Student: What is the target, and where does the binder sit on it?

Tutor: It is an HTH tetR-type domain-containing protein. The site is a mostly helical surface with a few adjoining loops, and a 71-residue minibinder lies across it with two helices. Everything said here about binding comes from computed structures and outcomes, not from measurements.

Student: The target sequence is: MPKLVLPTRAIQVINTAIDLFHHRGFHVVGIDRIVKECEIPKATFYNYFHSKERFVEICLIVQKERLKEKVVSIAEYDCNTNVVDKLKKLYFFHTDLEGLYYLLFKAIFETKLTYSKAYQVAIKYRTWLINEIYSQLIKLKNDATFQDAKLFLYMIEGAIIQHLSSGQADDRESHWNMISNCLF

The starting binder is: FSLKDKRPLTPKERRHLQKVLILLRALIAQYAEAAAELEARGDNPRLTQVIKDRLAELIEIAQELEERLAQ

Backbone model:
């Protein structure tokens, strides 16, 4: 998929909205709030993005491309003897509630009905990430399966939901040890 | 791992699937606890439903794995 080419001002609006959606949610944050925060006329917003539905989709596309760049960097800059370290970096990168992945995770439960194209962006990233995890697992164990990679992703998502449900329990290191003991 | 194969597991495959089952059971407990807590709070029914759907998937996988290991 080719990258979106956007004016600098439109990128600034997207960045502001990503932060608002991250902390507050896709339904709570309206266009009026976004344009007020960005200090632009509402007409300018519509000239750039056409609709809130399209804007939410664009925000997720931008965030997905940023995520993919970071994941590829982790996968390609470490030597093959450090596959366990690469997987650990992927785990902690994706389980960080202040990090880049949380917006796409939130989209899975917030956007399915109302912003279906944005939802598909989040699902497409999830599938892409499973394949990237699989490509690392097979380097570590030549009999690794796609199901092993899906379970790794379930562990990432489990860490996120634990934070959301309990508020403060941070068992990420303990969960990482379970992954390494059971999947490696 | 392949759950569709009906051939006997090698000792290496059996050990791997036993470790995966340990992980699956931990995941099931984690997701069940999260679902119960969020349902009791009642403030995010969409997230609660995603967690319940994931939990159902994990339980199904664990059941298939248990059946495979019983062979």

Each candidate is made from the current lead, the best design so far, and compared with it. What does the binder mutation L23->Y do?

Tutor: It gives a far poorer predicted binder. L23, in helix 1, nestles among target M155, M178, C182 and L183, whereas the tyrosine version cannot be placed reliably. That nonpolar patch probably has no room for a large ring with a polar tip.

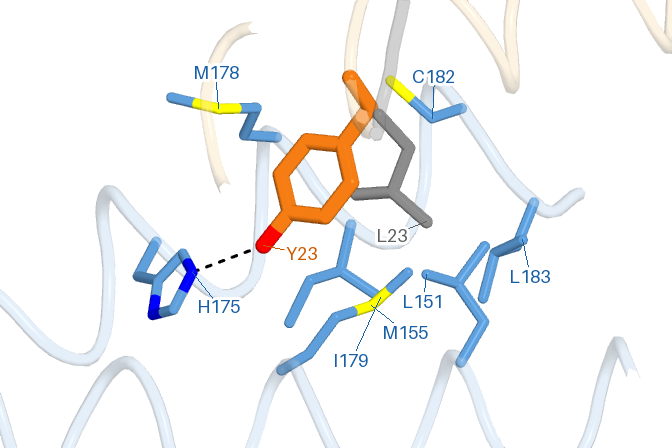
L23->Y near target M155, M178, C182 and L183, with the old side chain gray, the new one orange and target residues blue. Each close-up shows one of several predicted models, with close polar atoms joined by dashes; the description keeps to bonds found in a majority of the models.

Student: What about Y31->W, further along helix 1?

Tutor: The predicted effect is negative. Y31 hydrogen-bonds to the backbone of target Y154 and G158 and rests against both, as well as I161. With tryptophan, no dependable arrangement emerges, perhaps because the double ring is too bulky so near the target's backbone.

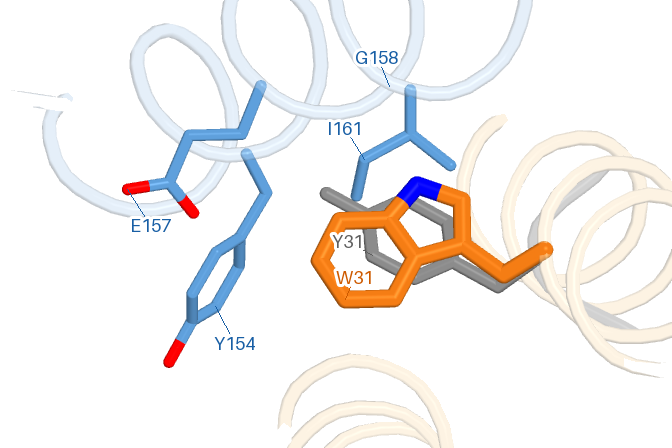
Y31->W beside target Y154, E157, G158 and I161.

Student: And L47->M, in helix 2?

Tutor: That is a large predicted loss. L47 sits against target F109 and L164, and with methionine the binder's placement becomes uncertain. Both side chains are nonpolar, so leucine's branched, less flexible shape may be what matters.

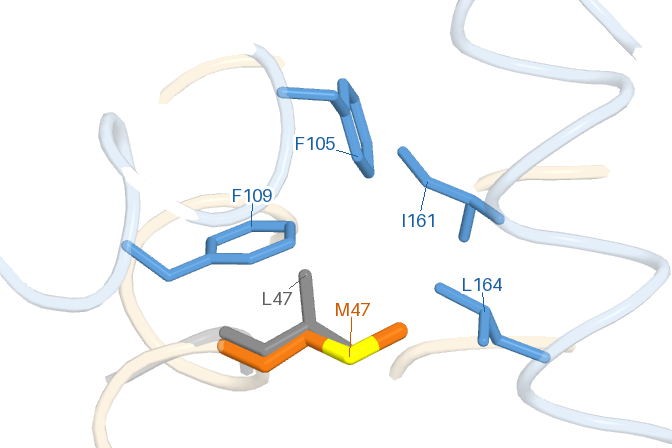
L47->M among target F105, F109, I161 and L164.

Student: How does L58->I fare?

Tutor: It ranks better and becomes the current lead. Either residue at this helix 2 position leans on target Y154, while binder I22 loses its contact with target C182. Isoleucine branches closer to the backbone and may fit the ring better, though the contacts do not establish that.

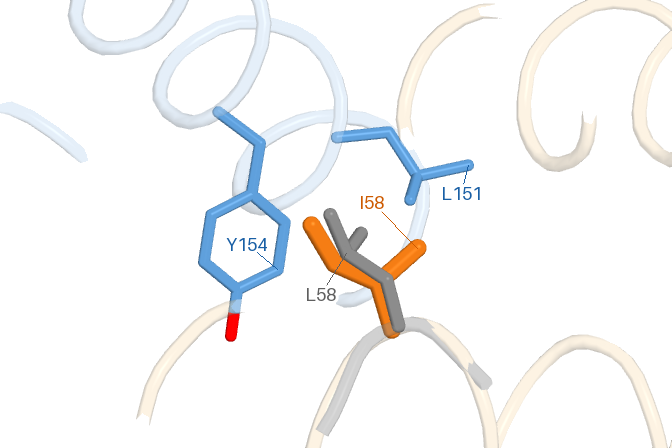
L58->I with target L151 and Y154.

Student: With I58 in place, what does E37->I do?

Tutor: It is predicted to improve binding, and it is kept. The glutamate in helix 1 only grazes target S165, but isoleucine settles against it. An uncharged side chain is plausibly easier to bury there than a carboxylate, which prefers water.

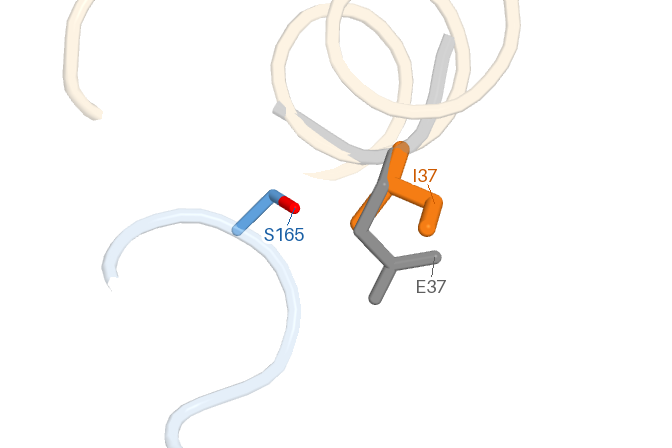
E37->I next to target S165.

Student: What happens with L3->F, in the binder's opening loop?

Tutor: This candidate ranks worse. L3 brushes target Q147, while phenylalanine finds no lasting partner. Binder F1 also loses its backbone hydrogen bonds to target T145 and D148, suggesting that the ring unsettles the loop.

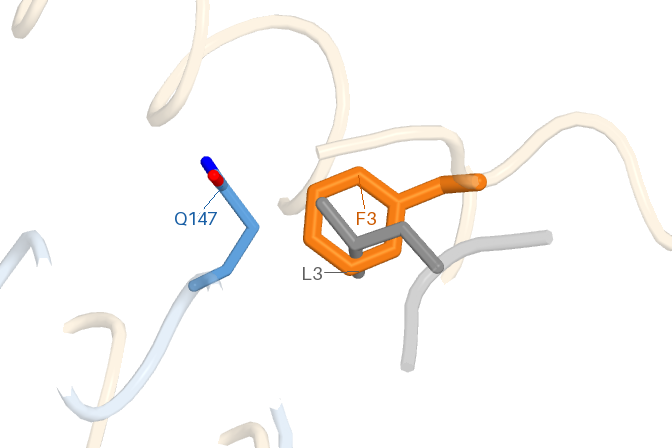
L3->F near target Q147.

Student: And its neighbour, S2->L?

Tutor: It is predicted to impair binding. Serine's faint contact with target T145 gives way to nothing steady, and binder F1 loses its backbone hydrogen bond to target D148. A small polar residue may suit this loop better than a greasy one left without a partner.

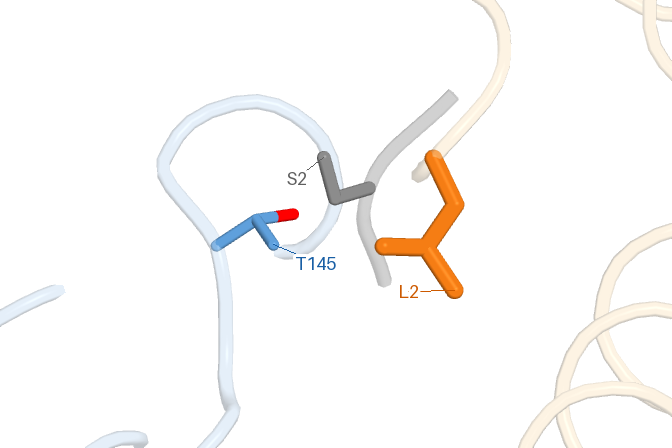
S2->L near target T145.

Student: What does the charge reversal R46->E do?

Tutor: It makes a poorer predicted binder. Both residues touch target F109 from helix 2, but only arginine hydrogen-bonds to target H27. Its long reach and hydrogen-bond donors are probably what glutamate fails to replace.

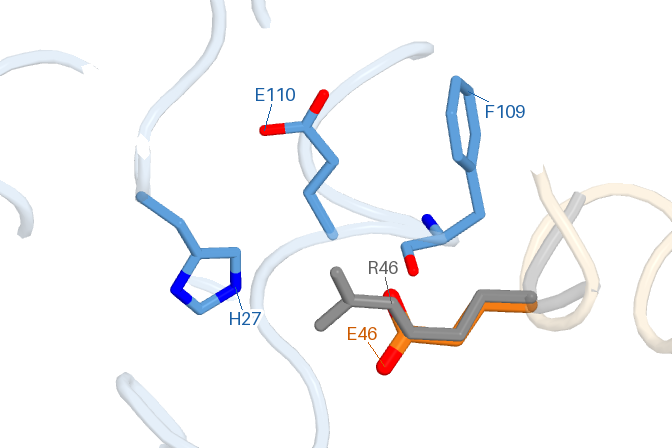
R46->E with target H27, F109 and E110.

Student: How about I51->V, in the same helix?

Tutor: That brings a large predicted gain, and V51 joins I58 and I37 in the current lead. Valine, one carbon smaller, keeps the contact with target I161. Binder R46 now also lies against target H27, while binder Q30 loses its hydrogen bond to the target G158 backbone and binder A34 leaves target I161. The helices may seat more comfortably, but these shifts do not explain the size of the gain.

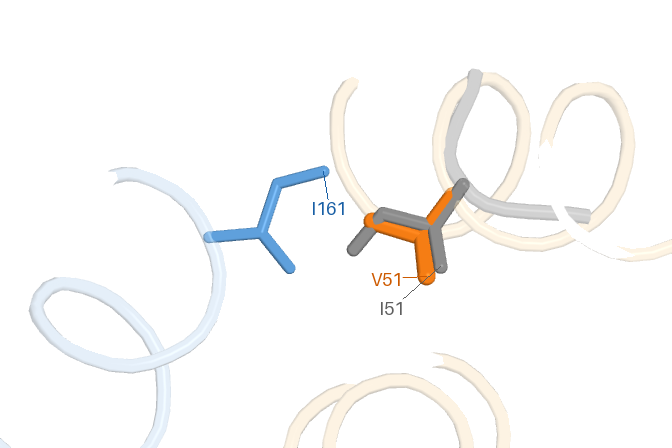
I51->V beside target I161.

Student: What comes of Y31->F?

Tutor: A predicted loss. Phenylalanine contacts target E157, G158 and I161, but lacks the hydroxyl for hydrogen bonds to the target backbone at Y154 and G158. New contacts from binder V20 to target L151 and binder R54 to target E157 do not compensate. A rigid ring here may pay off only when its tip is anchored.

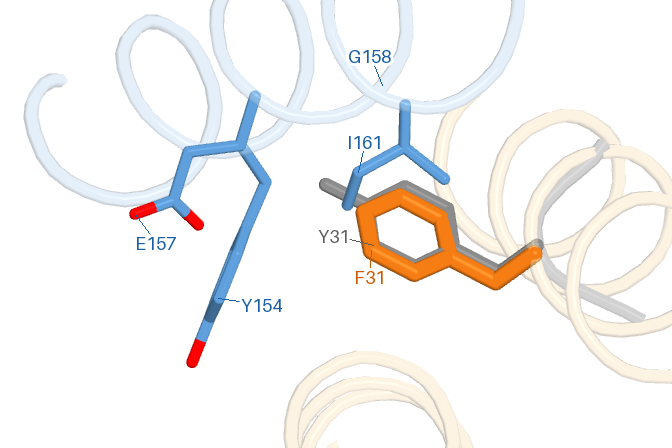
Y31->F with target Y154, E157, G158 and I161.

Student: And F1->N, at the very start of the chain?

Tutor: It ranks far worse. In the current lead, F1 lies on target Q147 and L151 and makes backbone hydrogen bonds to target T145 and D148. Asparagine merely skims Q147, although binder Q30 regains its bond to target G158. The large nonpolar ring seems to hold the loop against the target.

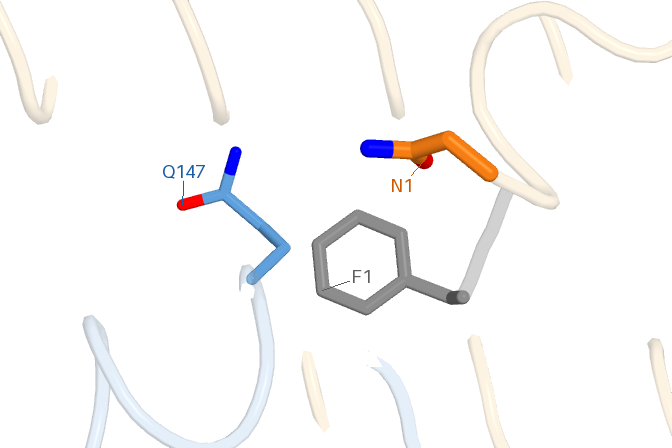
F1->N near target Q147, with the old binder laid onto the new pose.

Student: What about V20->Y, in helix 1?

Tutor: Its predicted effect is negative. Valine hardly reaches target L151 and C182, whereas tyrosine meets target D148, L151 and L183 and hydrogen-bonds to the Q147 backbone. However, binder F1 loses its hold on target T145, Q147 and L151. Tyrosine appears to compete with F1 for the same surface, so its new contacts come at a price.

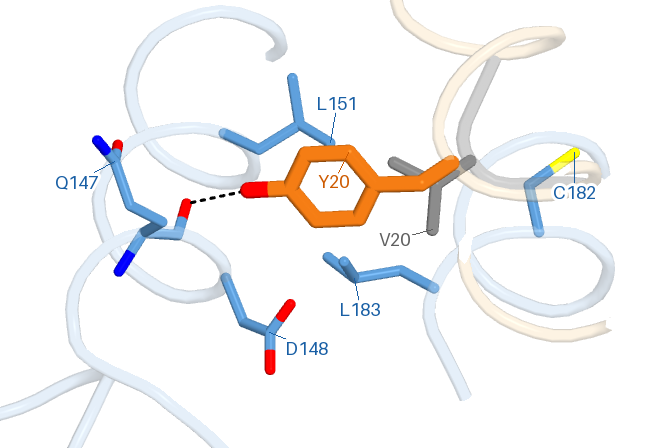
V20->Y among target Q147, D148, L151, C182 and L183.

Student: How does Q30->M compare?

Tutor: It ranks about the same, so Q30 stays. Glutamine in helix 1 touches target G158, and methionine extends that to target M155 and H175. The wider contact brings no predicted advantage.

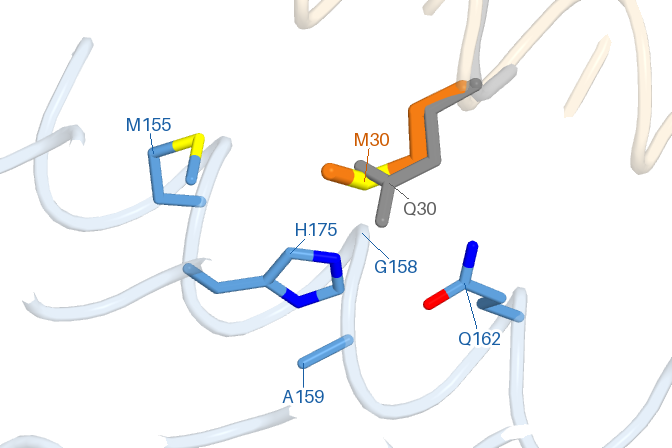
Q30->M with target M155, G158 and H175.

Student: And N44->I, in the loop between the binder's helices?

Tutor: The predicted effect is neutral, and the mutation is not kept. Isoleucine turns a marginal touch on target F109 into real packing. Binder H16 and L47 pick up target L183 and F105 respectively, but binder R46 stops resting on target H27. These changes may offset each other.

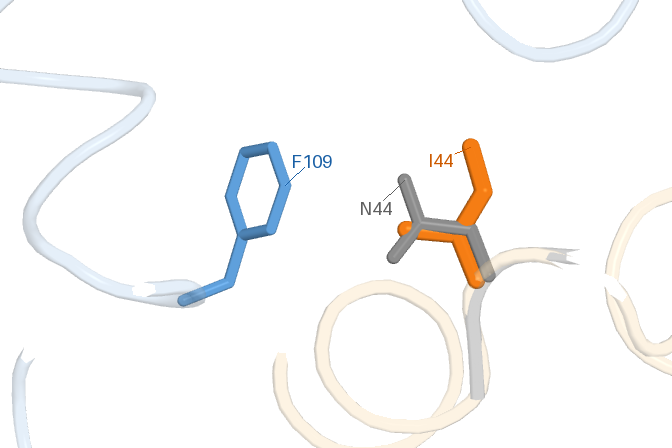
N44->I beside target F109.

Student: What does R41->H do?

Tutor: Predicted binding is essentially unchanged, and R41 remains. From the end of helix 1, arginine hydrogen-bonds to the backbone of target L164 and S165, while the shorter histidine scarcely reaches S165. Those bonds apparently add little, perhaps because water can replace them.

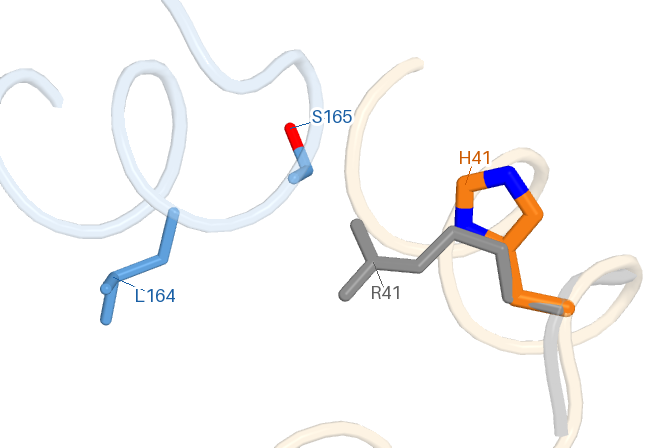
R41->H near target L164 and S165.

Student: What about L24->A?

Tutor: This is a better predicted binder, and it becomes the current lead. Alanine still meets target L151 from helix 1, and the opening loop rearranges. Binder F1 gives up target Q147, L151 and its backbone bond to T145, and lies against D143 and T145 instead, while binder L3 settles on target Q147. Less bulk may let helix and loop fit better together.

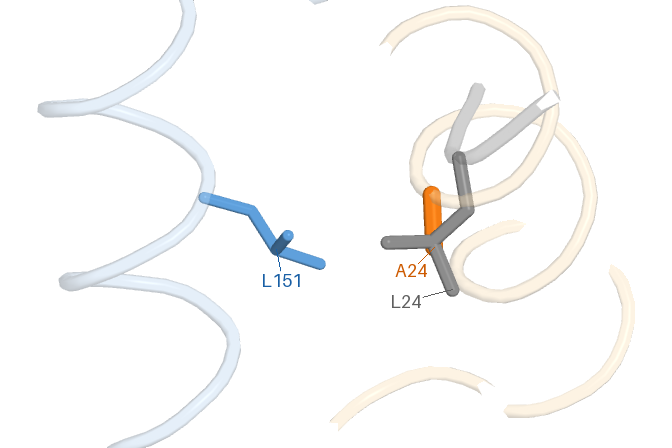
L24->A next to target L151.

Student: With A24 carried forward, how does E64->Q do?

Tutor: It comes out about level, so E64 is retained. The glutamate, late in helix 2, hydrogen-bonds to target Q147, which glutamine only brushes. Neither that bond nor the charge seems to count for much.

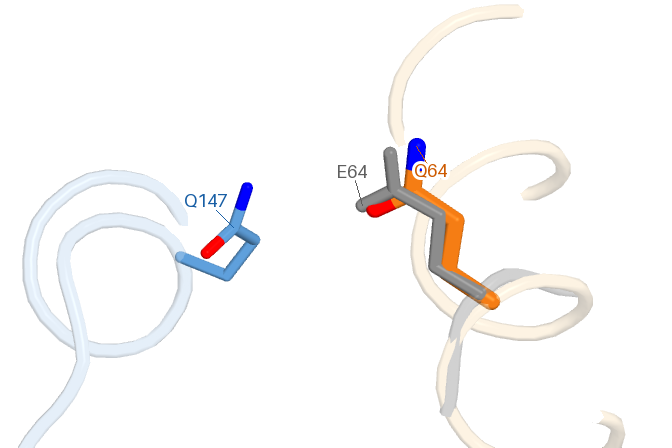
E64->Q near target Q147.

Student: And Y31->M?

Tutor: There is no clear predicted gain or loss, and Y31 stays. Methionine keeps target I161 but loses the packing and backbone hydrogen bonds at target Y154 and G158. Binder Q30 now presses on target G158, and binder R54 shifts its packing from target R126 to E157. So tyrosine's bonds are dispensable, at least in this lead. A flexible chain may adapt where phenylalanine and tryptophan cannot, though those candidates come from earlier leads.

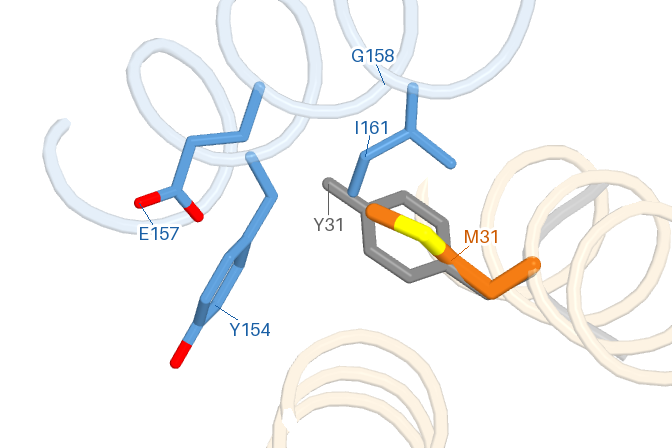
Y31->M with target Y154, E157, G158 and I161.

Student: Which design ranks best overall?

Tutor: The one carrying L24->A + E37->I + I51->V + L58->I, a far better predicted binder than the start, with a confidently modelled interface. Its sequence is: FSLKDKRPLTPKERRHLQKVLILARALIAQYAEAAAILEARGDNPRLTQVVKDRLAEIIEIAQELEERLAQ

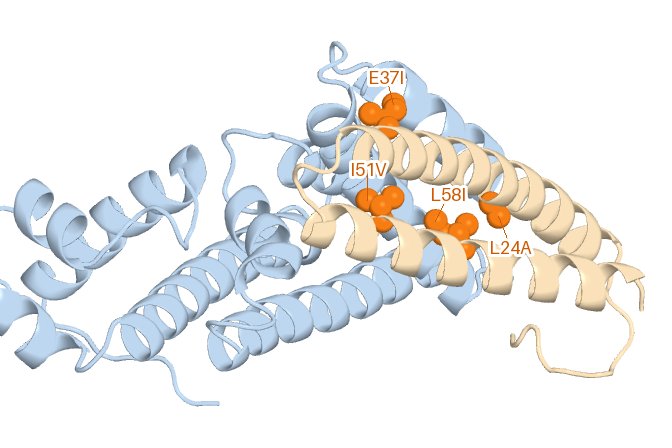
The whole final complex, with the target pale blue, the binder pale orange and the side chains that differ from the start as orange spheres.

Student: So what does this target want from a binder?

Tutor: The predictions favor closely fitted nonpolar side chains along both helices. In helix 1, that means leucine at 23 for the target's M155, M178, C182 and L183 patch, little alanine at 24 against target L151, and isoleucine at 37 against target S165. In helix 2, they favor leucine at 47 for target F109 and L164, valine at 51 for target I161, and isoleucine at 58 for target Y154.

Around that core, they favor phenylalanine at binder position 1, arginine at 46 to reach target H27, and tyrosine or methionine at 31. Binder positions 30, 41, 44 and 64 tolerate the alternatives discussed.

They disfavor tyrosine at binder positions 20 and 23, phenylalanine or tryptophan at 31, methionine at 47, glutamate at 46, asparagine at 1, and bulkier nonpolar residues at 2 and 3. In these models, adding contacts is no guarantee of a gain, and a smaller side chain that keeps its partner can rank better than a larger one.